# A walk across one antibody interface on Urm1

The target was the ubiquitin-related modifier 1 homolog (Urm1) from Entamoeba, a small ubiquitin-like protein of the family that carries sulfur for tRNA modification. The binder was an antibody Fv, one heavy variable domain (VH) and one light (VL).

Target: MVVKIELSGGLEYDAKTTHFEIEIGNIKTMRDVIHKIKEIQTGLAPIFTEESVIPGIIVLINDADWELVGMLDSEVHDGDVISLISSIHGG

Starting binder: VH: EVQLVESGPALVKPTQTLTLTCSFSGFSLSTDGLRVSWIRQPPGKALEWLALILVIDGKDYITYSSSLKTRLTISKDTSKSQVVLTMTNMDPVDTATYYCARISADEETLSYAMDLWGRGTLVTVSS VL: QPVLTQPPSASGTPGQRVTISCSGSSSNFGDYNISWYQQVPGTAPKLLIYGNDIRHSGVPDRFSGSKSATSASLAISGLQSEDEADYYCAAYKASSLIPAVFGGGTKLTVL

Predicted complex (target, then binder):
Amino acid sequence: MVVKIELSGGLEYDAKTTHFEIEIGNIKTMRDVIHKIKEIQTGLAPIFTEESVIPGIIVLINDADWELVGMLDSEVHDGDVISLISSIHGG
Amino acid sequence: EVQLVESGPALVKPTQTLTLTCSFSGFSLSTDGLRVSWIRQPPGKALEWLALILVIDGKDYITYSSSLKTRLTISKDTSKSQVVLTMTNMDPVDTATYYCARISADEETLSYAMDLWGRGTLVTVSS
Amino acid sequence: QPVLTQPPSASGTPGQRVTISCSGSSSNFGDYNISWYQQVPGTAPKLLIYGNDIRHSGVPDRFSGSKSATSASLAISGLQSEDEADYYCAAYKASSLIPAVFGGGTKLTVL
């Protein structure tokens, strides 16, 4: 049982990969996923705040903005794709 | 200079599919962080947002108005410098001026706004 | 997303100061930055204010914006006849793919 993490917009350099996977054991919510991301990918830890993400970071769960499905309290399921995107690019 | 111009039919019959094109000049559609939105305005009424496309690392991220999601498709054609909106099953209540707009960010303030608008194209839906 | 409420109309005489309000209906309104657009009838909207209080390039300094936790305001001092237009507030935040939300608009009449 796996949740897939995809990185874009420069975050792939902080994590030194474009993607990675998290095993679902007792993981039930996006809060649990973020705790696991911080353990596995310390380079990504600075993008997360206590209740959300820093400005300019977009979080998608299966291509839907996580604000639509409950942010930290969003349920996660086997095969879910979480996209972390840095969206701040100067014009 | 950067410009946006909407084009499409002025008249559409009910049930037909509308196709609108937003043509860019002076700007690349492959630019990271590009945000383009479609907005409409029925005559004498308020602005209504329809769709957004965001480009990051050459990938398109798309969202639609929840009430119109099943009728809308947005795409980009980088070779033609165009963003295209299609809207199926048109109805007389969809008569409106349709705009495309660029959303730009000020990275120091992390503030976004529609800083560049096309002039709009009126679409009338009538038998 | 917040629902943005504007008065449907406002009015003033030349030289006066007018304020147009934009009230948010959501507890997270404070997370959003407010922008303001002017639309002269028959033309496309144009940006006046972004980031709650920052004037867009070329906008006269008699236009100003402000924001609190639950509402935002556009103020126009030294009102001029060419200021007669529709004014829209919109909300957006950088950490969201959710698109801008527009208020219902305020028709400003210069008497």
């Amino acid at each position: 049982m796996v949740v897939k993490i995809e990185l874009s917009g420069g975050l792939e350099y902080d994590a030194k990969t474009t993607h990675f996977e998290i095993e679902i054991g007792n993981i039930k919510t996006m809060r649990d996923v973020i705790h696991k991301i911080k353990e596995i990918q310390t380079g990504l830890a600075p993008i997360f705040t206590e209740e959300s993400v820093i400005p300019g970071i977009i979080v998608l769960i299966n291509d839907a903005d996580w604000e639509l499905v409950g942010m930290l309290d969003s349920e996660v399921h086997d095969g879910d794709v979480i996209s972390l995107i840095s969206s701040i690019h100067g014009g | 200079e950067v410009q946006l111009v909407e084009s499409g039919p002025a008249l559409v019959k009910p049930t037909q599919t509308l196709t609108l094109t937003c043509s860019f000049s002076g700007f690349s559609l492959s630019t990271d962080g590009l945000r383009v939105s479609w907005i409409r305005q029925p005559p004498g009424k308020a602005l209504e947002w329809l769709a957004l496309i965001l480009v990051i690392d050459g990938k398109d991220y798309i969202t639609y108005s929840s009430s119109l999601k099943t009728r809308l498709t947005i795409s980009k054609d980088t070779s033609k410098s165009q963003v295209v909106l299609t809207m199926t099953n048109m109805d007389p209540v969809d008569t409106a001026t349709y705009y495309c707009a660029r959303i730009s960010a000020d990275e120091e303030t992390l503030s976004y706004a529609m800083d560049l608008w096309g002039r709009g194209t009126l679409v009338t839906v009538s038998s | 997303q917040p629902v943005l409420t504007q008065p449907p109309s406002a009015s003033g005489t030349p030289g006066q100061r007018v304020t147009i309000s934009c009230s948010g209906s959501s507890s997270n309104f404070g997370d959003y930055n407010i922008s303001w657009y002017q639309q002269v009838p028959g033309t496309a909207p144009k940006l006046l204010i972004y980031g709650n209080d920052i004037r867009h390039s070329g906008v006269p300094d008699r236009f100003s914006g402000s924001k609190s936790a639950t509402s935002a305001s556009l103020a126009i001092s030294g009102l001029q006849s060419e200021d007669e237009a529709d004014y829209y507030c919109a909300a957006y935040k950088a950490s969201s793919l959710i698109p801008a939300v527009f208020g219902g608009g305020t028709k400003l009449t210069v008497l």

Residues are numbered straight along each chain, not by an antibody scheme. The structures and the outcomes here are all computed predictions of interface quality, and no experiment stands behind them.

## The site and the starting contacts

The target offered a greasy strip (P55, I57, I58, L60, L68, I85, I88) flanked by acids (E12, D63, D65, E67), with a polar tail running through S87 and H89 to G90.

In the starting model, VH covered the tail side. R35 hydrogen-bonded to S87, and I56 packed on S8, I85 and S87. D57 bonded to the backbone of G9 despite having the like-charged E12 nearby. Y61 bonded to S8 and packed on L60 and I85, while L110 and Y112 leaned on I88. VL covered the acids: K93 formed a salt bridge with E67, N28 and Y32 hydrogen-bonded to the same residue, and S96 bonded to D65. L97 packed on L60, and its backbone bonded to D65. I98 packed on D65, E67 and L68.

## CDR-L3 and its heavy-chain neighbors

Trial 1 combined VH R35Y, VH Y112R and VL I98E. The old residues were the R35 that bonded to S87, the Y112 that packed on I88, and the I98 that lay across D65, E67 and L68. Together the swaps likely made the binder a much looser one than the running best, which was still the starting design and stayed so. The model gave no dependable placement for the new side chains. One plausible contributor was the negative charge of E98, set down beside two target acids, but nothing here separated the three swaps.

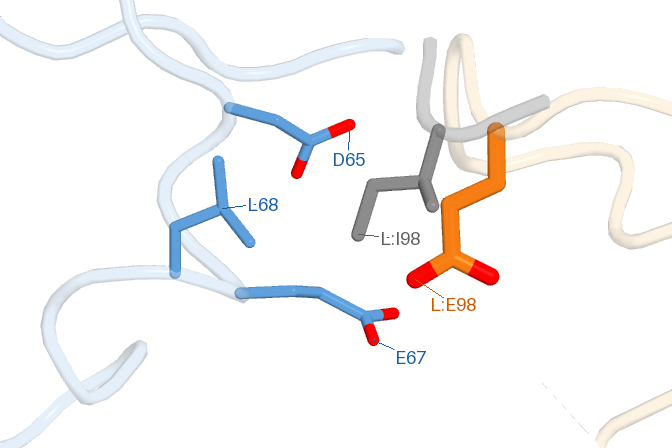
VL I98E, with target residues D65, E67 and L68; the old side chain is gray, the new one orange and the target's residues blue. Dashes in these pictures mark polar contacts in a single prediction; the discussion ignores those that don't recur across predictions.

Trial 2 combined VL Y92S, A94I and P99G. Y92 and P99 had no steady contact with the target, and A94 only brushed G56, I58 and S87. This variant was predicted to gain affinity for the target, by a plain margin, and all three swaps were carried forward. I94 now packed on P55 and I88, probably because its larger greasy side chain could cover more of that surface. The neighboring S95 gained hydrogen bonds to the backbones of I54, G56 and I57, while VH L110 and Y112 let go of I88. Which swap mattered most was left open.

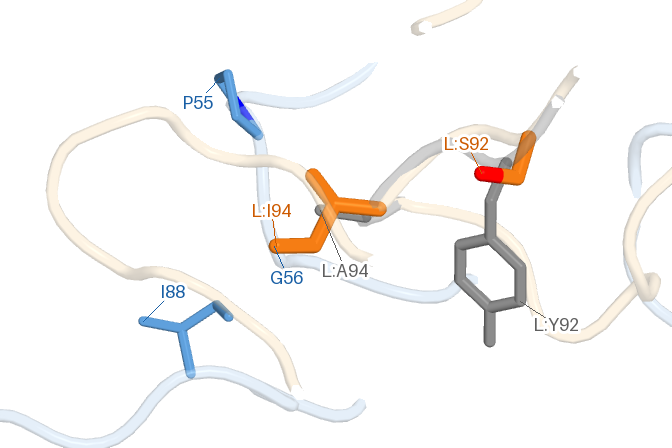
VL A94I and Y92S, with target residues P55, G56 and I88.

## CDR-H2 over G9, and R35 beside it

Trial 3 combined VH I56F, VH D57E and VL N28L. In the running best, I56 packed on S8 and I85, D57 bonded to the backbone of G9, and N28 lightly touched E67. By prediction, the new variant bound the target far less tightly than the running best, so it was dropped. F56 spread over G9, I85, S86, S87 and H89 but left S8. E57 kept both the G9 bond and the awkward closeness to E12, and L28 touched nothing steadily. These contacts don't explain so large a fall, though the bulk of phenylalanine may have strained the fit.

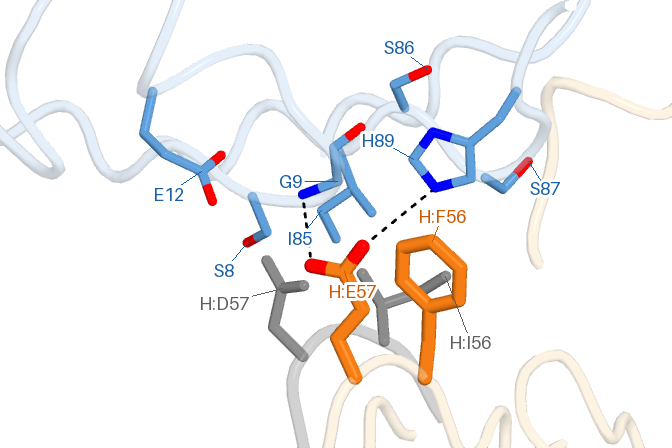
VH I56F and D57E, with target residues S8, G9, E12, I85, S86, S87 and H89.

Trial 4 combined VH R35E and VH I56V. R35 now only grazed I58 and S87, and I56 still packed on S8 and I85. The computed verdict was a badly impaired binder, and the running best stood. V56 held the same two contacts as the isoleucine, whereas E35 found no steady partner and VL S95 lost its bond to the backbone of I57. The reversal of charge at position 35 looks the likelier culprit, but the pair was not split.

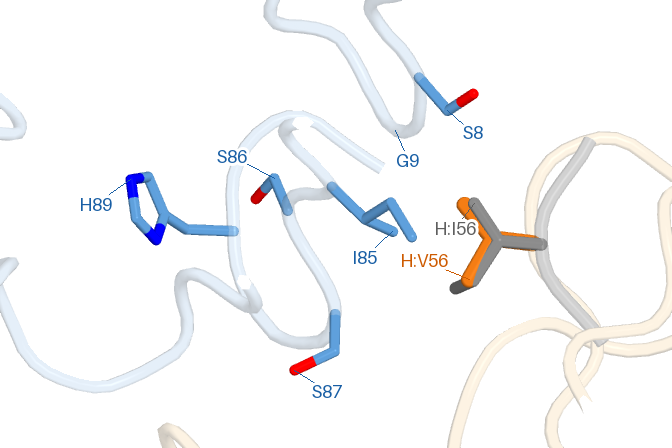
VH I56V, with target residues S8, G9, I85, S86, S87 and H89.

Trial 5 combined VH R35E, seen before, with VL I98K. R35 had its same slight touch on I58 and S87, and I98 its packing on D65, E67 and L68. Predicted affinity showed a steep decline from the running best, which was kept. Neither new side chain could be placed reliably, so there were no contacts to reason from. A lysine near two acids sounds attractive on charge alone, yet it brought no visible rescue in this company.

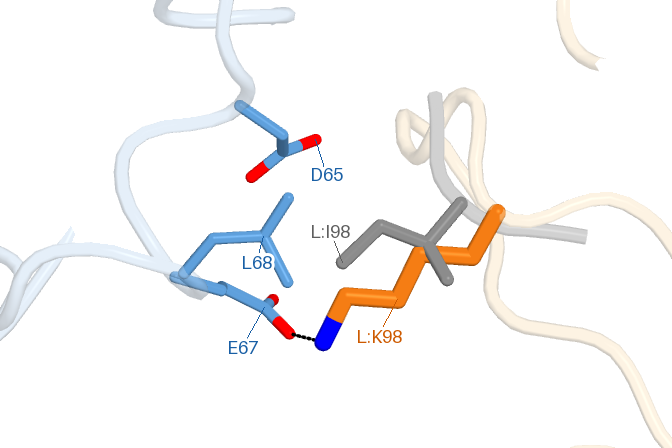
VL I98K, with target residues D65, E67 and L68.

## The middle of the site: L60, D65 and E67

Trial 6 combined VH Y61F, VL Y32F and VL L97F. Y61 bonded to S8 and packed on L60 and I85; Y32 bonded to E67; L97 packed on I58, L60 and D65, with a backbone bond to D65. The three swaps likely made the binder looser than the running best, by a plain margin, and were set aside. F61 kept only I85, F32 lost E67, and VL S95 lost its bond to the backbone of I54. F97 held every contact of the leucine. Phenylalanine lacks tyrosine's hydroxyl, so the missing bonds to S8 and E67 probably contributed.

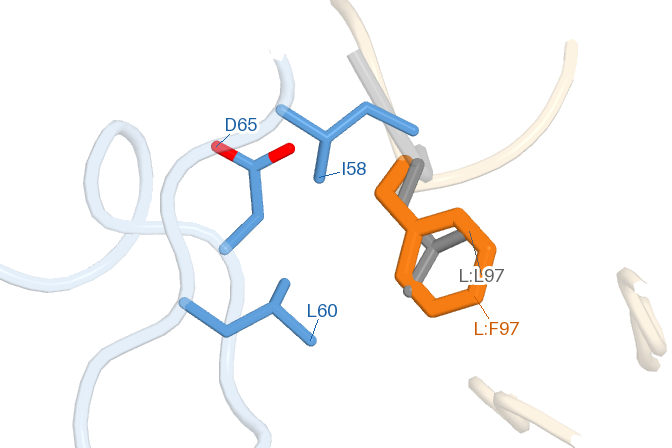
VL L97F, with target residues I58, L60 and D65.

Trial 7 combined VH I56V, VH T109V and VL I98K. I56 packed on S8 and I85, T109 had no steady contact, and I98 sat on D65, E67 and L68. This variant was predicted to lose a great deal of affinity for the target, and the running best remained. V56 again matched the isoleucine's contacts, and V109 touched nothing. K98 did form a salt bridge with E67 and packed on L68, but VL Y32 lost its bond to E67 and S95 its bond to the backbone of I57. Since K93 already paired with E67, a second lysine perhaps added little there.

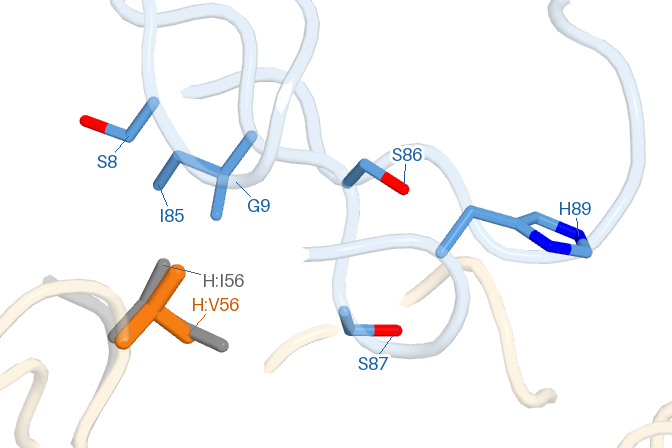
VH I56V, with target residues S8, G9, I85, S86, S87 and H89.

## The rim: H89, G9 and P55

Trial 8 combined VH D32R and VL S96N. D32 hydrogen-bonded to H89, and S96 brushed I58, D65 and E67. By prediction, the variant bound the target about as tightly as the running best, and it was not adopted. R32 bonded to the backbones of G9 and S86 and packed on G9, S87 and I88, while N96 bonded to E67. Against that, VL S95 lost its bond to the backbone of I57. Gains and losses may simply have offset each other.

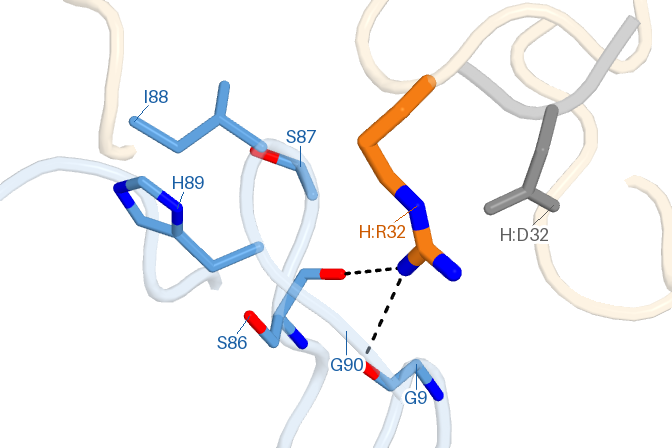
VH D32R, with the old binder laid onto the new pose and target residues G9, S86, S87, I88, H89 and G90.

Trial 9 combined VH D57N and VL I94Y. D57 bonded to the backbone of G9 near E12, and I94 packed on P55 and I88. The computed verdict was an equivalent binder, so the running best carried on unchanged. N57 only skimmed G9, G10 and E12, and Y94 kept P55 but not I88. VL K93 and S95 gained packing on E67 and G56, while VH I56 lost S8 and S95 lost the backbone of I54. Asparagine removed the like charge beside E12, which may have paid for the lost G9 bond.

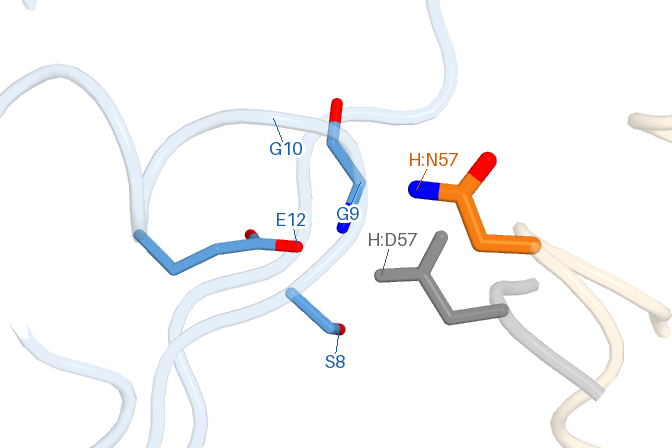
VH D57N, with target residues S8, G9, G10 and E12.

Trial 10 combined VL K93R and VL L97S. K93 held its salt bridge with E67, and L97 packed on I58, L60 and D65 with its backbone bonded to D65. Predicted affinity showed a plain decline from the running best, and neither swap was kept. R93 preserved the salt bridge. S97 kept the backbone bond, added a side-chain bond to D65 and still packed on I58, but it gave up L60. VH Y112 also picked up a bond to S87. Small, polar serine probably covered the greasy surface less well than leucine.

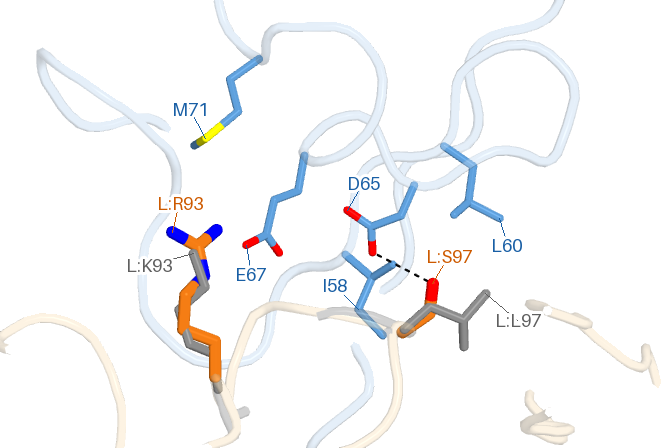
VL L97S and K93R, with target residues I58, L60, D65 and E67.

## CDR-H3, CDR-H1 and the tail around I88

Trial 11 combined VH A105V and VL I98L. A105 barely reached I88, and I98 packed on D65, E67 and L68. The pair likely made the binder tighter than the running best, by a plain margin, and both swaps were carried forward. L98 rested on the same three residues as the isoleucine, and V105 had no steady contact at all. The contacts therefore don't show where the gain came from.

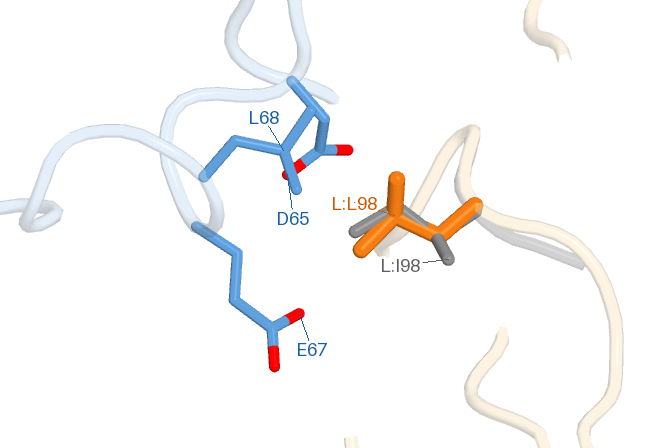
VL I98L, with target residues D65, E67 and L68.

Trial 12 combined VH G33Y, VH Y112R and VL I34V. None of the three old residues had a steady contact with the target in the running best. This variant was predicted to gain affinity for the target, again plainly, and became the new running best. Y33 packed on S87 and H89, and V105, from the previous trial, now packed on I88. R112 and V34 touched nothing steadily, and I56 lost S8 and I85. The broad aromatic ring of Y33, where glycine had no side chain, is a reasonable source of the gain, though not an isolated one.

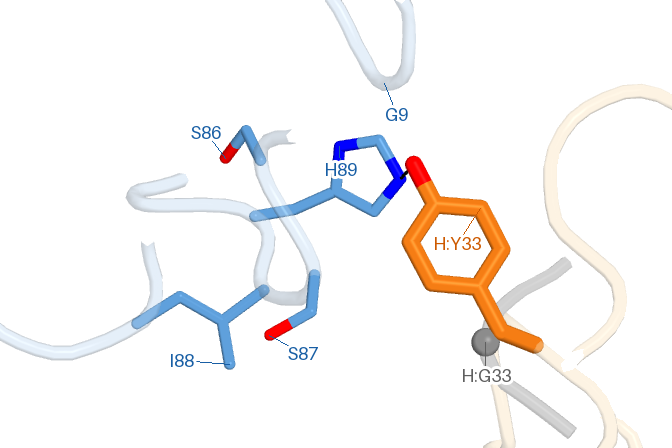
VH G33Y, with target residues G9, S86, S87, I88 and H89.

Trial 13 combined VH T109V and VL N33D, two positions without steady target contact. By prediction, the variant bound the target less tightly than the running best, by a plain margin, and it was dropped. The new residues touched nothing either, but the surroundings shifted. VH Y33 exchanged S87 for G90, V105 lost I88, E107 lost its bond to the backbone of H89, and I56 regained I85. Any effect was presumably indirect, and the contacts don't say which swap caused it.

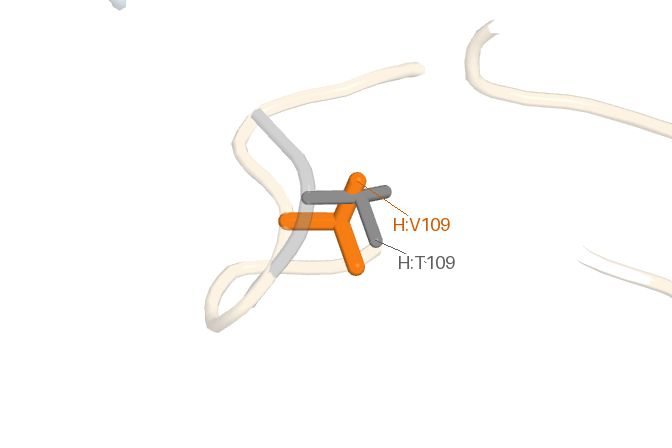
VH T109V, with no target residue close enough to be drawn.

## CDR-H2 revisited

Trial 14 combined VH L54Y, VH I56L and VL K93H. L54 brushed I58 and S87, I56 now packed on S87, and K93 held its salt bridge with E67. The computed verdict was a badly impaired binder, and the running best stayed. The new side chains had no trustworthy placement. Histidine is mostly uncharged at neutral pH, so a weaker pairing with E67 may have been part of the trouble.

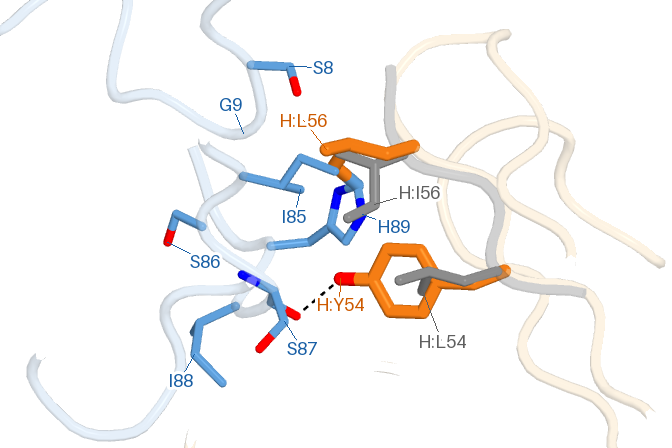
VH I56L and L54Y, with target residues S8, G9, I85, S86, S87, I88 and H89.

Trial 15 combined VH I56R and VH D57A. I56 packed on S87, and D57 bonded to the backbone of G9 near E12. Predicted affinity showed a steep decline from the running best, which was retained. R56 merely skimmed S8, G9 and I85, and A57 touched nothing steadily. VH K59 gained a salt bridge with D63, but Y61 lost its bond to S8 and V105 its packing on I88. Trading a greasy side chain for a long charged one probably cost packing at position 56.

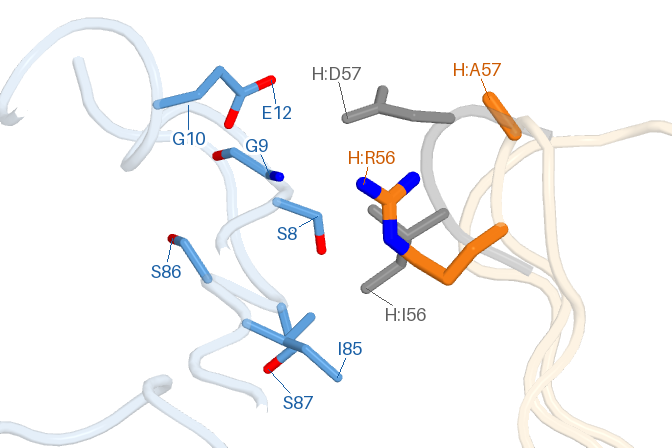
VH I56R and D57A, with target residues S8, G9, G10, E12, I85, S86 and S87.

## CDR-L3 from I54 to D65

Trial 16 combined VL S95A and VL L97D. S95 bonded to the backbones of I54, G56 and I57, and L97 packed on L60 with its backbone bonded to D65. The pair likely made the binder far looser than the running best, and it was rejected. No dependable pose emerged for either residue. Alanine cannot make serine's side-chain hydrogen bonds, and D97 would have brought a negative charge toward D65; either could have contributed.

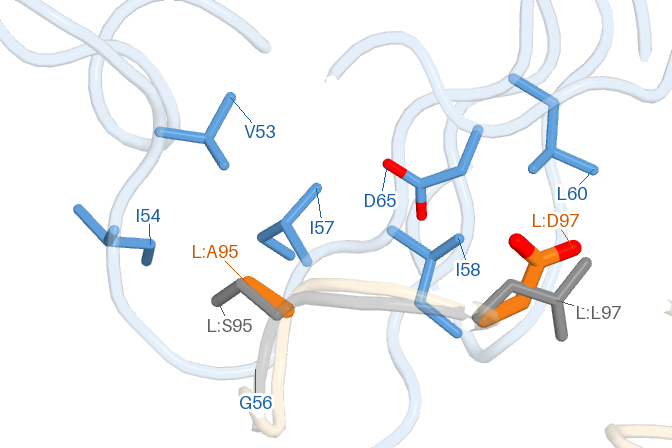
VL S95A and L97D, with target residues V53, I54, G56, I57, I58, L60 and D65.

Trial 17 combined VH D32N, VL I54N and VL I94L. VH D32 and VL I54 had no steady contact, and I94 packed on P55, G56 and I88. This variant was predicted to keep the affinity of the running best, and it was not adopted. L94 still covered G56 and I88 but left P55. VH Y33 gained I88, while V105 lost it and E107 lost its bond to the backbone of H89. Leucine and isoleucine are close in size and greasiness, which fits so small a change.

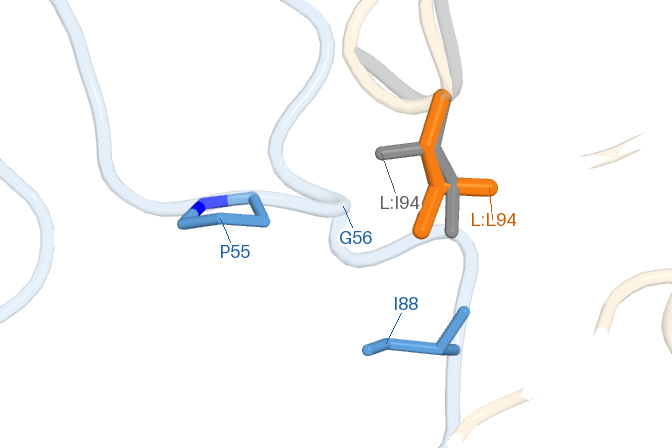
VL I94L, with target residues P55, G56 and I88.

## The overall best

The overall best was the variant from trial 12. It carried VH G33Y, A105V and Y112R, and VL I34V, Y92S, A94I, I98L and P99G. It was predicted to bind far more tightly than the starting design.

Final binder: VH: EVQLVESGPALVKPTQTLTLTCSFSGFSLSTDYLRVSWIRQPPGKALEWLALILVIDGKDYITYSSSLKTRLTISKDTSKSQVVLTMTNMDPVDTATYYCARISVDEETLSRAMDLWGRGTLVTVSS VL: QPVLTQPPSASGTPGQRVTISCSGSSSNFGDYNVSWYQQVPGTAPKLLIYGNDIRHSGVPDRFSGSKSATSASLAISGLQSEDEADYYCAASKISSLLGAVFGGGTKLTVL

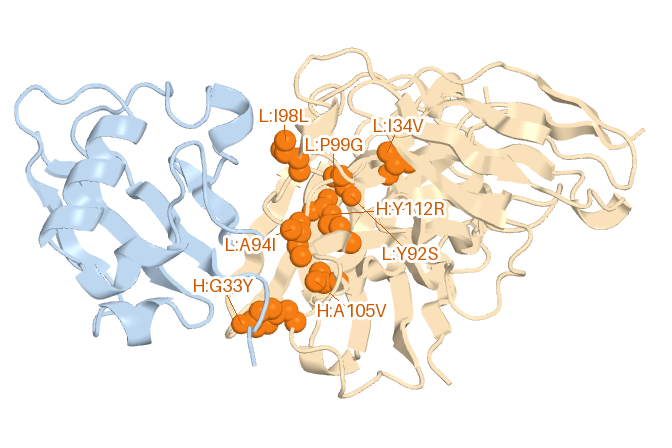
The whole final complex, target pale blue and binder pale orange, with side chains that differ from the start as orange spheres.

## What this target wants from a binder

On the acidic side, the predictions favor a positive charge at VL 93 to meet E67. Arginine kept that bridge, and its trial's decline may belong to L97S. Next door, VL 97 and 98 favor medium-sized greasy side chains over L60 and L68. At 98, isoleucine and leucine both served, while glutamate and lysine appeared only in trials that fell far, always with other swaps. At 97, serine and aspartate both came with losses, and phenylalanine's case is unclear because two tyrosines changed with it.

Around P55 and I88, VL 94 favors a sizeable greasy or aromatic side chain: isoleucine arrived with a gain, and tyrosine and leucine roughly held level. S95 beside it looks worth keeping for its bonds to the target backbone, though its one replacement was tested alongside L97D.

On the tail side, VH 33 favors tyrosine over S87 and H89. R35 and I56 look best left alone, since every trial that changed either one fell far, though never by itself. The hydroxyls of VH Y61 and VL Y32 probably help, but they were removed only together. VH D57 is less clear: asparagine lost the G9 bond without a predicted penalty, so that bond alone may not be decisive. VH 32 seems tolerant.

The predictions advise most caution about adding negative charge near D65 and E67, putting charge in the greasy contacts, and assuming that a new salt bridge will repay the packing it replaces.